Biochemist: Which surface does the binder cover? The target is an actinomycete (S)-ureidoglycine aminohydrolase cupin domain-containing protein: MTDHLLAPNAVLQGADVALADNPLAPEDVVAGSPRSGIVSLAAVGDTEVGVWELGVGVVQDTEVDEAFVVLSGEATVDFADGTPSLELRAGSIGRLAAGARTTWTVRETLRKVYVA

The starting antibody Fv is: VH: QVQLQESGPGLVKPSETLSLTCTVSGGSDDNIIELWGWIRQPPGKGLEWIGSIVHSDLYMYNPSLKSRVTISVDTSKNQFSLKMNSMTAADTAVYYCARREVSKRFLRSDNDRNNKFYWGQGTLVTVSS VL: QSALTQPPSVSGAPGQRVAISCTGSSANSEDWGWVHWYQQLPRTAPKLLIYGADERLSGVPDRFSGSQSGTSASLVITGLQPEDEADYFCQSTDYKEDQQVFGTGTKVTVL

A model of the two together, with the target as the first chain:
């Protein structure tokens, strides 16, 4: 049995979901001391639905193919390839391409639901 | 090439407010994350981080100094500023501005090209009656 | 209070090896970021030599090397030269106290 925190025909409040520690590599932290958390909630078809969080600071990352909805927080996502930056706040719906190299400037701890 | 120049008074009376400005010259391209920092060094002692501004937007302060320090940036004037209230003799130090540029375009494994580091020459601030 | 402790001084003759330690006050290695190393020549601003524990910046001689394990880091100078006489500072981020911390400093004397 694959254990899912979100069973079929059920609901969770994303703001209240407990997250597991998601350690950041020190070389990826540009500024501050942000902490990251993540949890998988469910598999829907071949996709994973989960909650992710990143604290205040600046972090560089390489992305996977995902869509997301921001629940809370404020951040800017810059792209190495010159793609226009994303300005994220509660209610933002976004998409990240696999392999995109990003810089996240988190001004308020950002929590999002992702589908990847 | 980027150059940093600190300016401000060399002498401050006890309890008064220090005001320093760092002027940047030389250009960097638009595809960077810029970090500004103020650091101080009392004569004959080590370095103390005062505070930083990241990307003109995220402010971070040394917790022991935060109650009396304000840092700011004015991008239209290429200026990074420090204001420190309630100066005492313990605040006598050389004050440095510093700048780090992090490129958005390079892999992080190429740190020399991804990160550029600049320091001003420093300015001595003496707190005395 | 966060601290990075270094020996106050080390010395060596030209051609010798010297090592400078940098030890974090918190016993948890997770509390500290990568250690960076600065050289400060007399009456000048600090200059970054080593970034991210072991990455030499362009123009830094390969006789300088860095390493980090647990709560401790080391800067090693092999083949010591007279121009290496300077103060050396480590620097890291204390993730528990959310601040940047400079080491206490080490004076390297070339005999």
């Amino acid at each position: 049995m694959t254990d899912h925190l979100l069973a079929p025909n059920a609901v969770l409040q994303g703001a209240d979901v407990a997250l597991a520690d998601n350690p950041l590599a020190p070389e990826d932290v540009v500024a501050g001391s942000p902490r990251s958390g993540i949890v998988s909630l469910a598999a829907v078809g071949d996709t994973e639905v989960g909650v992710w969080e990143l604290g205040v600071g600046v972090v560089q990352d390489t992305e996977v193919d995902e869509a997301f909805v921001v629940l809370s927080g404020e951040a800017t996502v810059d792209f190495a390839d010159g793609t226009p930056s994303l300005e994220l706040r509660a209610g933002s719906i976004g998409r990240l391409a696999a392999g995109a190299r990003t810089t996240w400037t988190v001004r308020e701890t950002l929590r999002k639901v992702y589908v990847a | 090439q980027v150059q940093l120049q600190e300016s401000g008074p060399g002498l401050v009376k006890p309890s008064e407010t220090l005001s320093l400005t760092c002027t940047v010259s030389g250009g960097s391209d638009d595809n960077i994350i810029e970090l500004w920092g103020w650091i101080r060094q009392p004569p004959g002692k080590g370095l103390e981080w005062i505070g930083s501004i990241v990307h003109s937007d995220l402010y971070m302060y040394n917790p022991s100094l935060k109650s009396r320090v304000t840092i700011s940036v004015d991008t239209s004037k290429n200026q990074f500023s420090l204001k420190m209230n309630s100066m005492t003799a313990a605040d006598t130090a050389v004050y440095y501005c510093a700048r780090r540029e992090v490129s958005k375009r390079f892999l992080r494994s190429d740190n020399d090209r991804n990160n550029k580091f600049y320091w001003g020459q420093g300015t001595l601030v003496t707190v005395s009656s | 209070q966060s601290a990075l402790t270094q020996p106050p001084s080390v010395s060596g003759a030209p051609g010798q090896r010297v090592a400078i330690s940098c030890t974090g006050s918190s016993a948890n290695s997770e509390d500290w970021g990568w250690v960076h190393w600065y050289q400060q020549l007399p009456r000048t601003a600090p200059k970054l030599l080593i970034y991210g524990a072991d990455e030499r910046l362009s123009g830094v001689p390969d006789r300088f090397s860095g390493s980090q394990s647990g709560t401790s880091a080391s800067l090693v100078i092999t083949g010591l030269q007279p121009e290496d006489e300077a103060d050396y500072f480590c620097q890291s981020t204390d993730y528990k106290e959310d601040q940047q911390v400079f080491g206490t400093g080490t004076k390297v004397t070339v005999l």

Structural biologist: It covers several strands, neighbouring loops and a short helix. Every structure and binding outcome here comes from computational prediction, not measurement. Numbering runs sequentially along each chain, without an antibody scheme. Binder residues are marked VH or VL, and each variant is compared with the incumbent, the best design so far.

Biochemist: What happens with VH L35R and VH D57A?

Structural biologist: VH L35, in CDR-H1, rests against target V30, and VH D57, in CDR-H2, forms a salt bridge with target R107. Predicted affinity decreases, so the starting design stays. The variant cannot be placed reliably on the target. A charge beside valine may be unfavourable, but either substitution could be responsible.

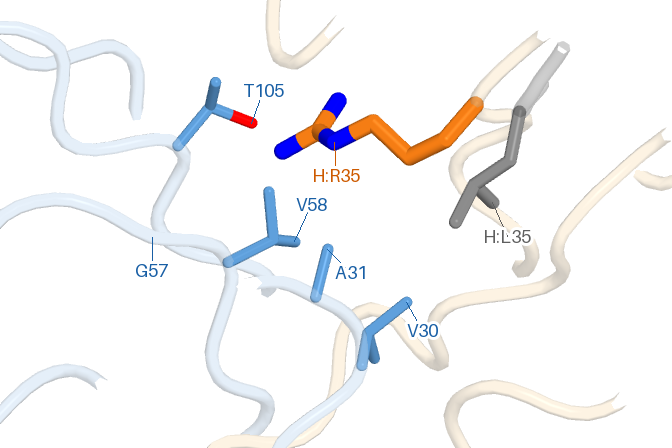
VH L35R laid onto the earlier design's pose near target V30, A31 and V58, with the old side chain gray, the new one orange and target residues blue. These views use one predicted model apiece and draw its polar contacts as dashes; a bond that most other predictions lack is treated as absent in the text.

Biochemist: And VH N115R?

Structural biologist: This CDR-H3 asparagine has no lasting contact with the target. The variant underperforms in silico and is dropped. Its binding position is again uncertain, and the contacts offer no explanation.

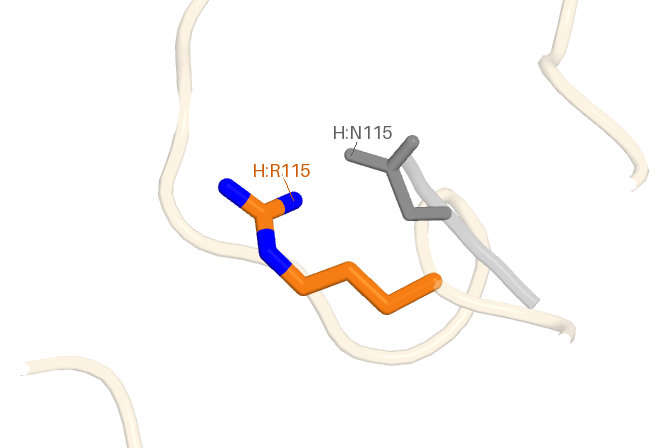
VH N115R, with no target residue close enough to draw.

Biochemist: What about VH L107S with VL W34L?

Structural biologist: VH L107, in CDR-H3, only grazes target R101. The framework residue VL W34 lies against target P26 and E27 on the helix and hydrogen-bonds to E27. Predicted affinity increases, making this the incumbent. The serine has no persistent contact, while the leucine still covers both helix residues without the hydrogen bond. A smaller nonpolar side chain seems sufficient there, though the gain belongs to the pair.

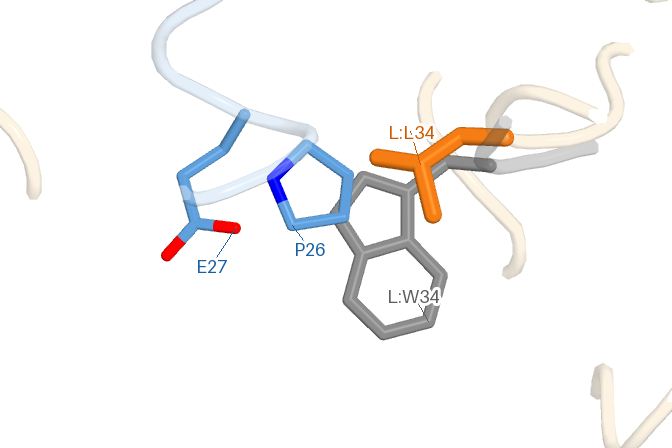
VL W34L beside target P26 and E27.

Biochemist: How does VH F106W fare?

Structural biologist: The CDR-H3 phenylalanine sits against target Q60 and R101, and its backbone hydrogen-bonds to R101. The variant outperforms in silico by a wide margin and is carried forward. Tryptophan keeps those contacts, reaches target D61 and T102, and hydrogen-bonds to T103 and the T102 backbone. Its larger ring and indole NH probably suit a polar site that phenylalanine only partly fills. Elsewhere, VL Y95 gains contact with target V29, and VH H55 loses its hydrogen bond to target D78.

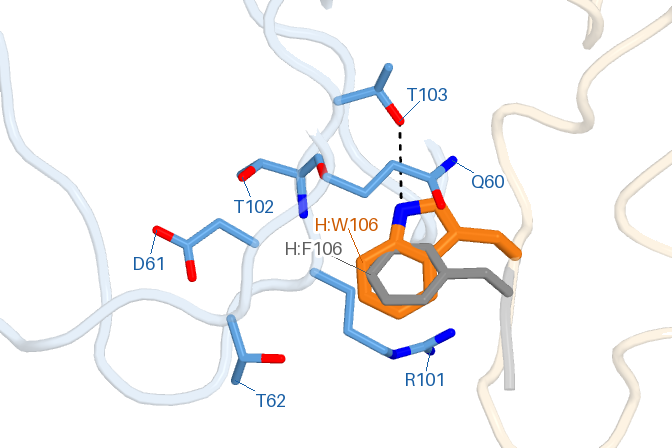
VH F106W among target Q60, D61, R101, T102 and T103.

Biochemist: Suppose we combine VH N114D, VL D31A and VL Y95K.

Structural biologist: The first two, in CDR-H3 and CDR-L1, make no stable target contact. VL Y95, in CDR-L3, leans on target V29 and S33. Predicted affinity decreases, and the incumbent stands. The lysine stays against S33, with a backbone hydrogen bond, but leaves V29; the other two remain out of contact. VH H55 regains its bond to target D78. Losing the aromatic ring may matter, but all three substitutions also change charge.

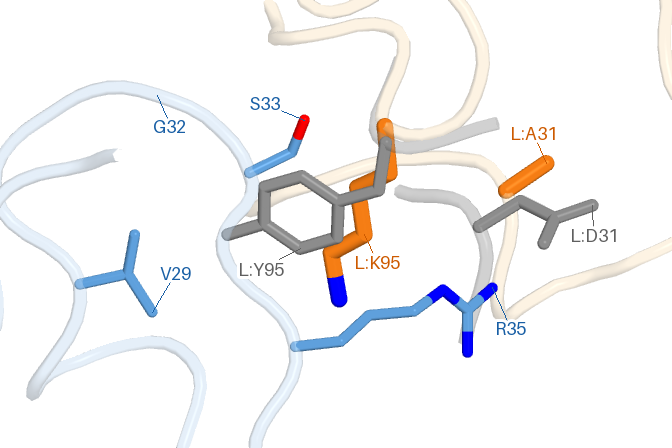
VL Y95K and VL D31A near target V29, G32, S33 and R35.

Biochemist: What do VH I33H and VH M60I do?

Structural biologist: VH I33, in CDR-H1, contacts target T103, while VH M60, in CDR-H2, skims target A31 and G32. This variant underperforms badly in silico and is discarded. The histidine touches target D78 as well as T103, and the new isoleucine just brushes G32. A polar ring may fit less well than isoleucine at VH 33, but the contacts show no clear cause.

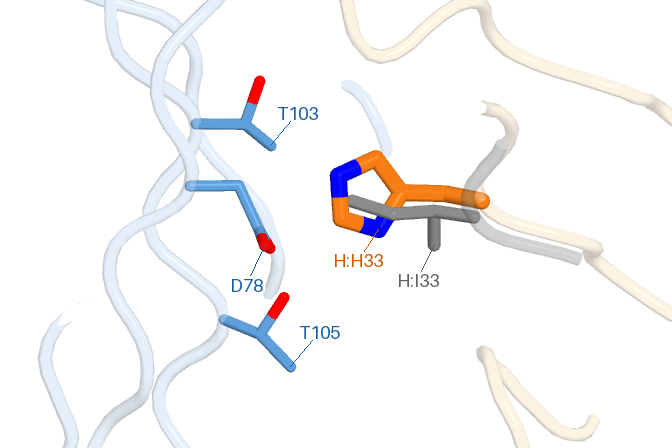
VH I33H beside target D78, T103 and T105.

Biochemist: And VH S103P with VH R105N?

Structural biologist: Both lie in CDR-H3, where the serine scarcely reaches target Q60 and the arginine rests on target A80. Predicted affinity increases, and both are kept. The proline makes no lasting contact, and the asparagine still meets A80. VH I33 now touches target D78, and VH H55 bonds to D78 and contacts target T105, although VH L58 leaves target V56. Proline may stiffen the loop in a useful shape, but its effect is not isolated.

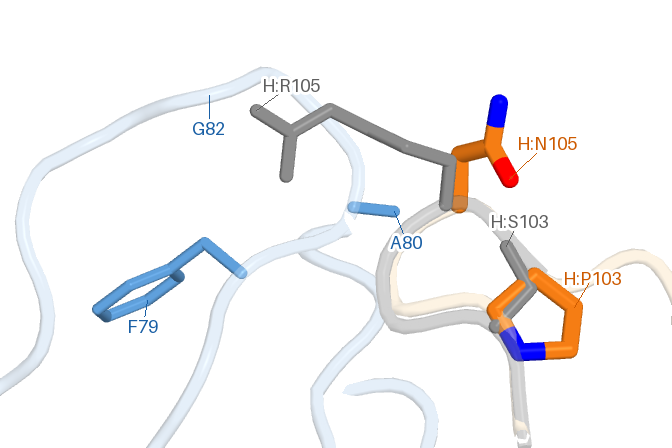
VH R105N and VH S103P near target F79, A80 and G82.

Biochemist: What if VH H55N, VH L58N and VL Y95N come together?

Structural biologist: In CDR-H2, VH H55 has those contacts with target D78 and T105, and VH L58 lies across target G57, T105 and R107. VL Y95 touches target S33. Predicted affinity decreases sharply, so none is retained. VH N55 loses steady contact, VH N58 trades its packing for a hydrogen bond to the target V106 backbone, and VL N95 hydrogen-bonds to S33. The new bonds probably cannot repay the packing lost with smaller, polar side chains.

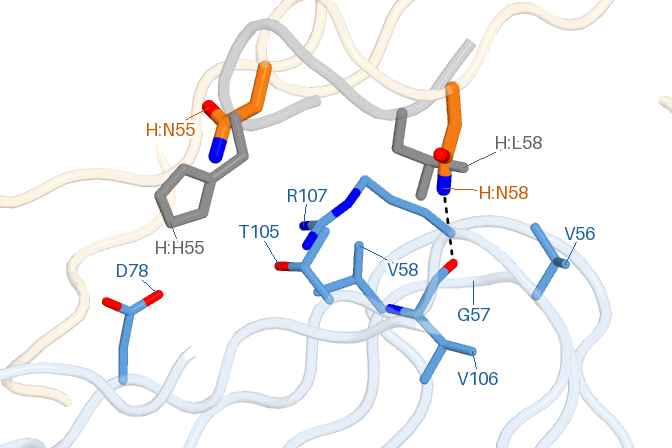
VH L58N and VH H55N near target G57, D78, T105, V106 and R107.

Biochemist: How about VH I33Y with VH N105M?

Structural biologist: The isoleucine sits against target D78 and T103, and the asparagine against target A80. The pair underperforms heavily in silico and is set aside. Both keep their contacts, and the tyrosine adds a hydrogen bond to D78. However, VH H55 loses its own bond to D78, and VH L58 leaves target T105 and R107. VH R113 gains a salt bridge to target D28, while VL E30 approaches the like-charged target D21. The bulky ring may displace CDR-H2, though the methionine could contribute.

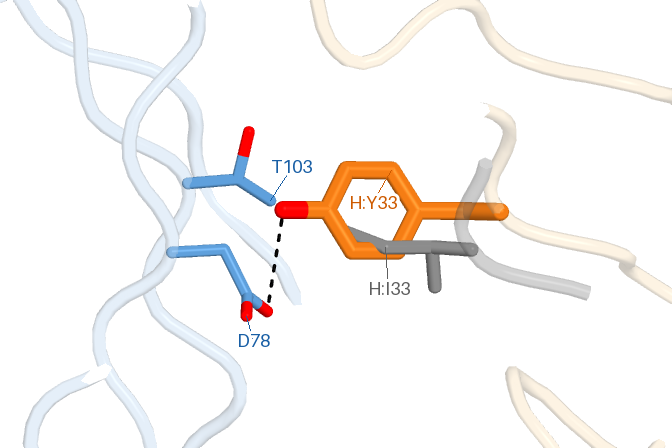
VH I33Y beside target D78 and T103.

Biochemist: What about VH L58T and VL Y95H?

Structural biologist: The leucine spans target G57, T105 and R107, and the tyrosine meets target S33. There is a large decrease in predicted affinity, and the incumbent remains. The histidine keeps S33 and hydrogen-bonds to it, but the threonine only skims target V56, V106 and R107. VH I33 and VH H55 both lose their contacts with target D78. Threonine may be too short to seat CDR-H2, although the VL substitution could share the blame.

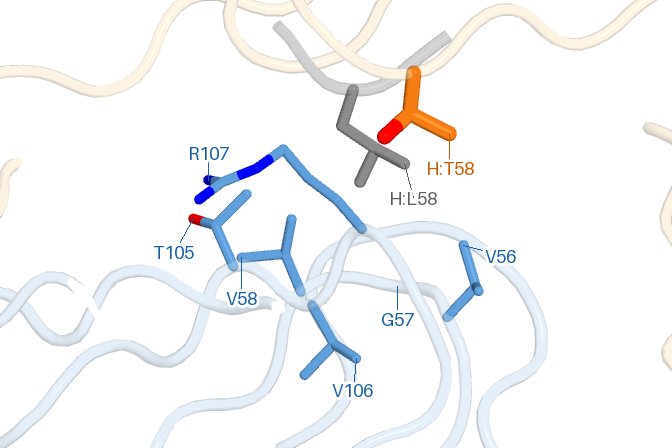
VH L58T near target V56, G57, T105, V106 and R107.

Biochemist: And VH L58F alone?

Structural biologist: It replaces the same leucine over target G57, T105 and R107. The variant underperforms in silico and is not kept. Phenylalanine contacts target V56 and G57 instead, VH H55 loses target D78 and T105, and VH I33 loses D78. Taken with the asparagine and threonine variants, this suggests that leucine's shape matters as well as its nonpolar character.

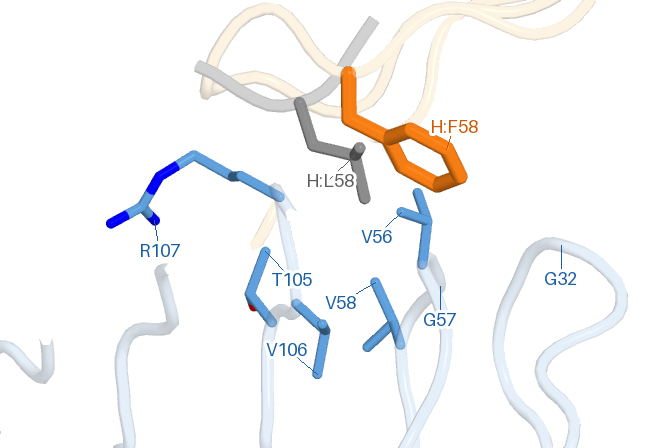
VH L58F near target V56, G57, V58, T105 and R107.

Biochemist: What does VH R108Y change?

Structural biologist: This CDR-H3 arginine forms a salt bridge with target D28. Predicted affinity is about the same, so the arginine stays. Tyrosine makes only glancing contact with target D28, D61 and T62. The bridge apparently adds little, perhaps because water competes for both charges.

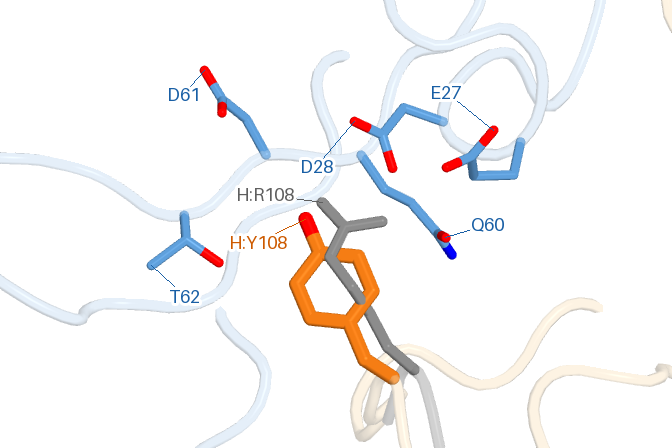
VH R108Y near target D28, D61 and T62.

Biochemist: And VH D57N?

Structural biologist: The aspartate lies against target R107 and pairs with its charge. The variant ties with the incumbent in silico and is not adopted. Asparagine keeps the packing without the salt bridge, and VH R108 gains a hydrogen bond to target Q60. A similar shape seems enough here, even without the charge.

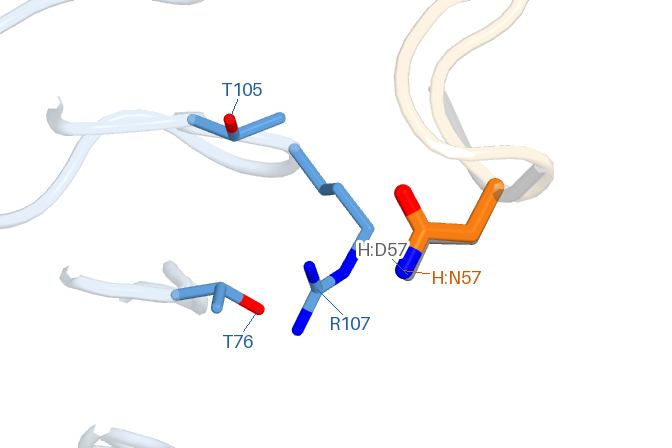
VH D57N beside target T76, T105 and R107.

Biochemist: What happens with VH R100M?

Structural biologist: This CDR-H3 arginine hydrogen-bonds to the backbone of target V30. Predicted affinity is essentially unchanged, and the incumbent holds. Methionine only brushes V30, while VH R108 picks up a hydrogen bond to target T62. The original bond appears dispensable, or its loss is offset.

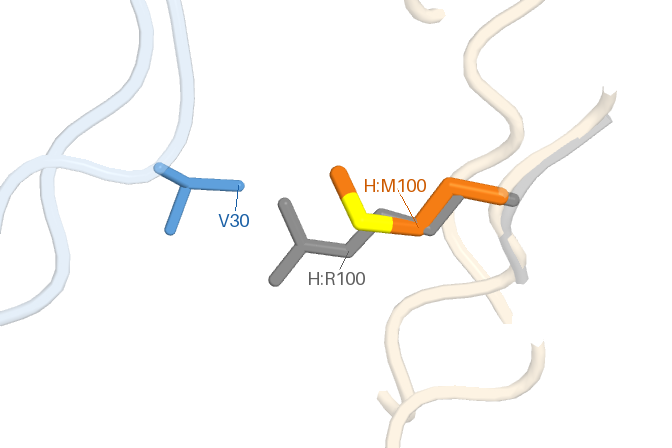
VH R100M beside target V30.

Biochemist: How do VH E34P, VH N111R and VL Q100E fare?

Structural biologist: They sit in CDR-H1, CDR-H3 and CDR-L3 respectively, and none of the original residues steadily touches the target. The variant outperforms in silico and becomes the incumbent. The glutamate grazes target G32, and the other two still make no stable contact. Loop shape or longer-range electrostatics might be involved, but the contacts do not explain the gain.

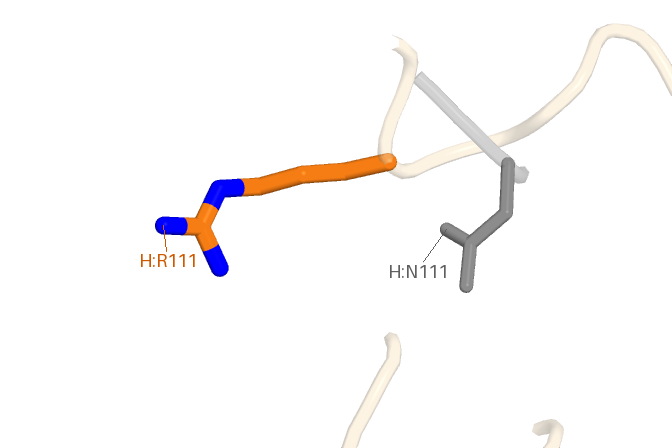
VH N111R, with no target residue near enough to show.

Biochemist: And VH D29S with VH F117H?

Structural biologist: Neither residue, in CDR-H1 and CDR-H3 respectively, has a lasting target contact. Predicted affinity holds level, and the pair is not carried forward. Both replacements stay off the target, which probably explains the tolerance, though VL D98 gains packing against target S33.

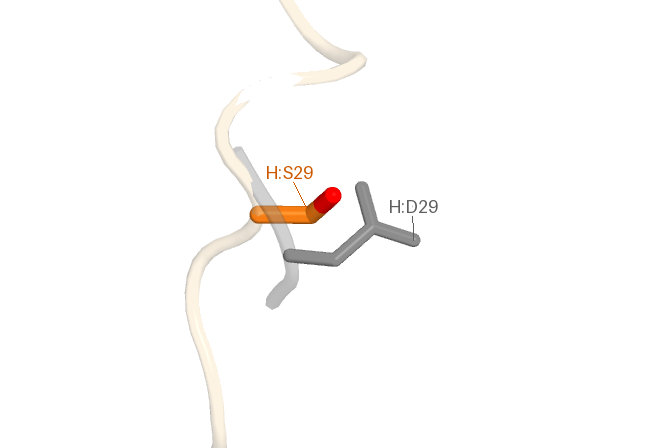
VH D29S, with no target residue within drawing range.

Biochemist: Which design is best overall?

Structural biologist: The one carrying VH E34P, S103P, R105N, F106W, L107S and N111R, with VL W34L and Q100E. It far outperforms the starting design in silico, and its interface is confidently predicted. Its sequences are: VH: QVQLQESGPGLVKPSETLSLTCTVSGGSDDNIIPLWGWIRQPPGKGLEWIGSIVHSDLYMYNPSLKSRVTISVDTSKNQFSLKMNSMTAADTAVYYCARREVPKNWSRSDRDRNNKFYWGQGTLVTVSS VL: QSALTQPPSVSGAPGQRVAISCTGSSANSEDWGLVHWYQQLPRTAPKLLIYGADERLSGVPDRFSGSQSGTSASLVITGLQPEDEADYFCQSTDYKEDQEVFGTGTKVTVL

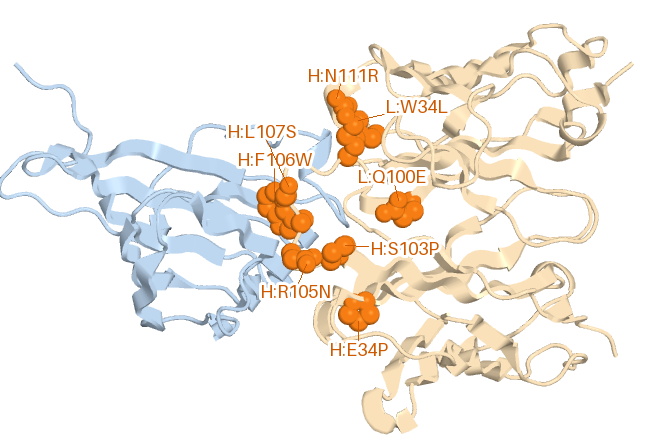
The whole final complex, with the target pale blue, the binder pale orange and side chains that differ from the start as orange spheres.

Biochemist: So what does this target want from a binder?

Structural biologist: Most clearly, the predictions favor tryptophan at VH 106, packing and hydrogen-bonding among target Q60, D61 and R101 to T103. They also favor leucine at VH 58, across target G57, T105 and R107. With evidence only from combined substitutions, they favor VH I33 and VH H55 around target D78, a nonpolar VL L34 on the helix, VL Y95 by target V29 and S33, and prolines at VH 34 and 103. VH K104 keeps a salt bridge to target D78 and VH V102 packs against target V30, but neither is tested.

The salt bridges from VH D57 and VH R108, and the hydrogen bond from VH R100, each look replaceable. The predictions argue against arginine at VH 115 and phenylalanine at VH 58 and, less certainly, against rings at VH 33 or small polar residues at VH 58. Above all, they disfavor giving up well-fitted CDR-H2 packing for an extra hydrogen bond.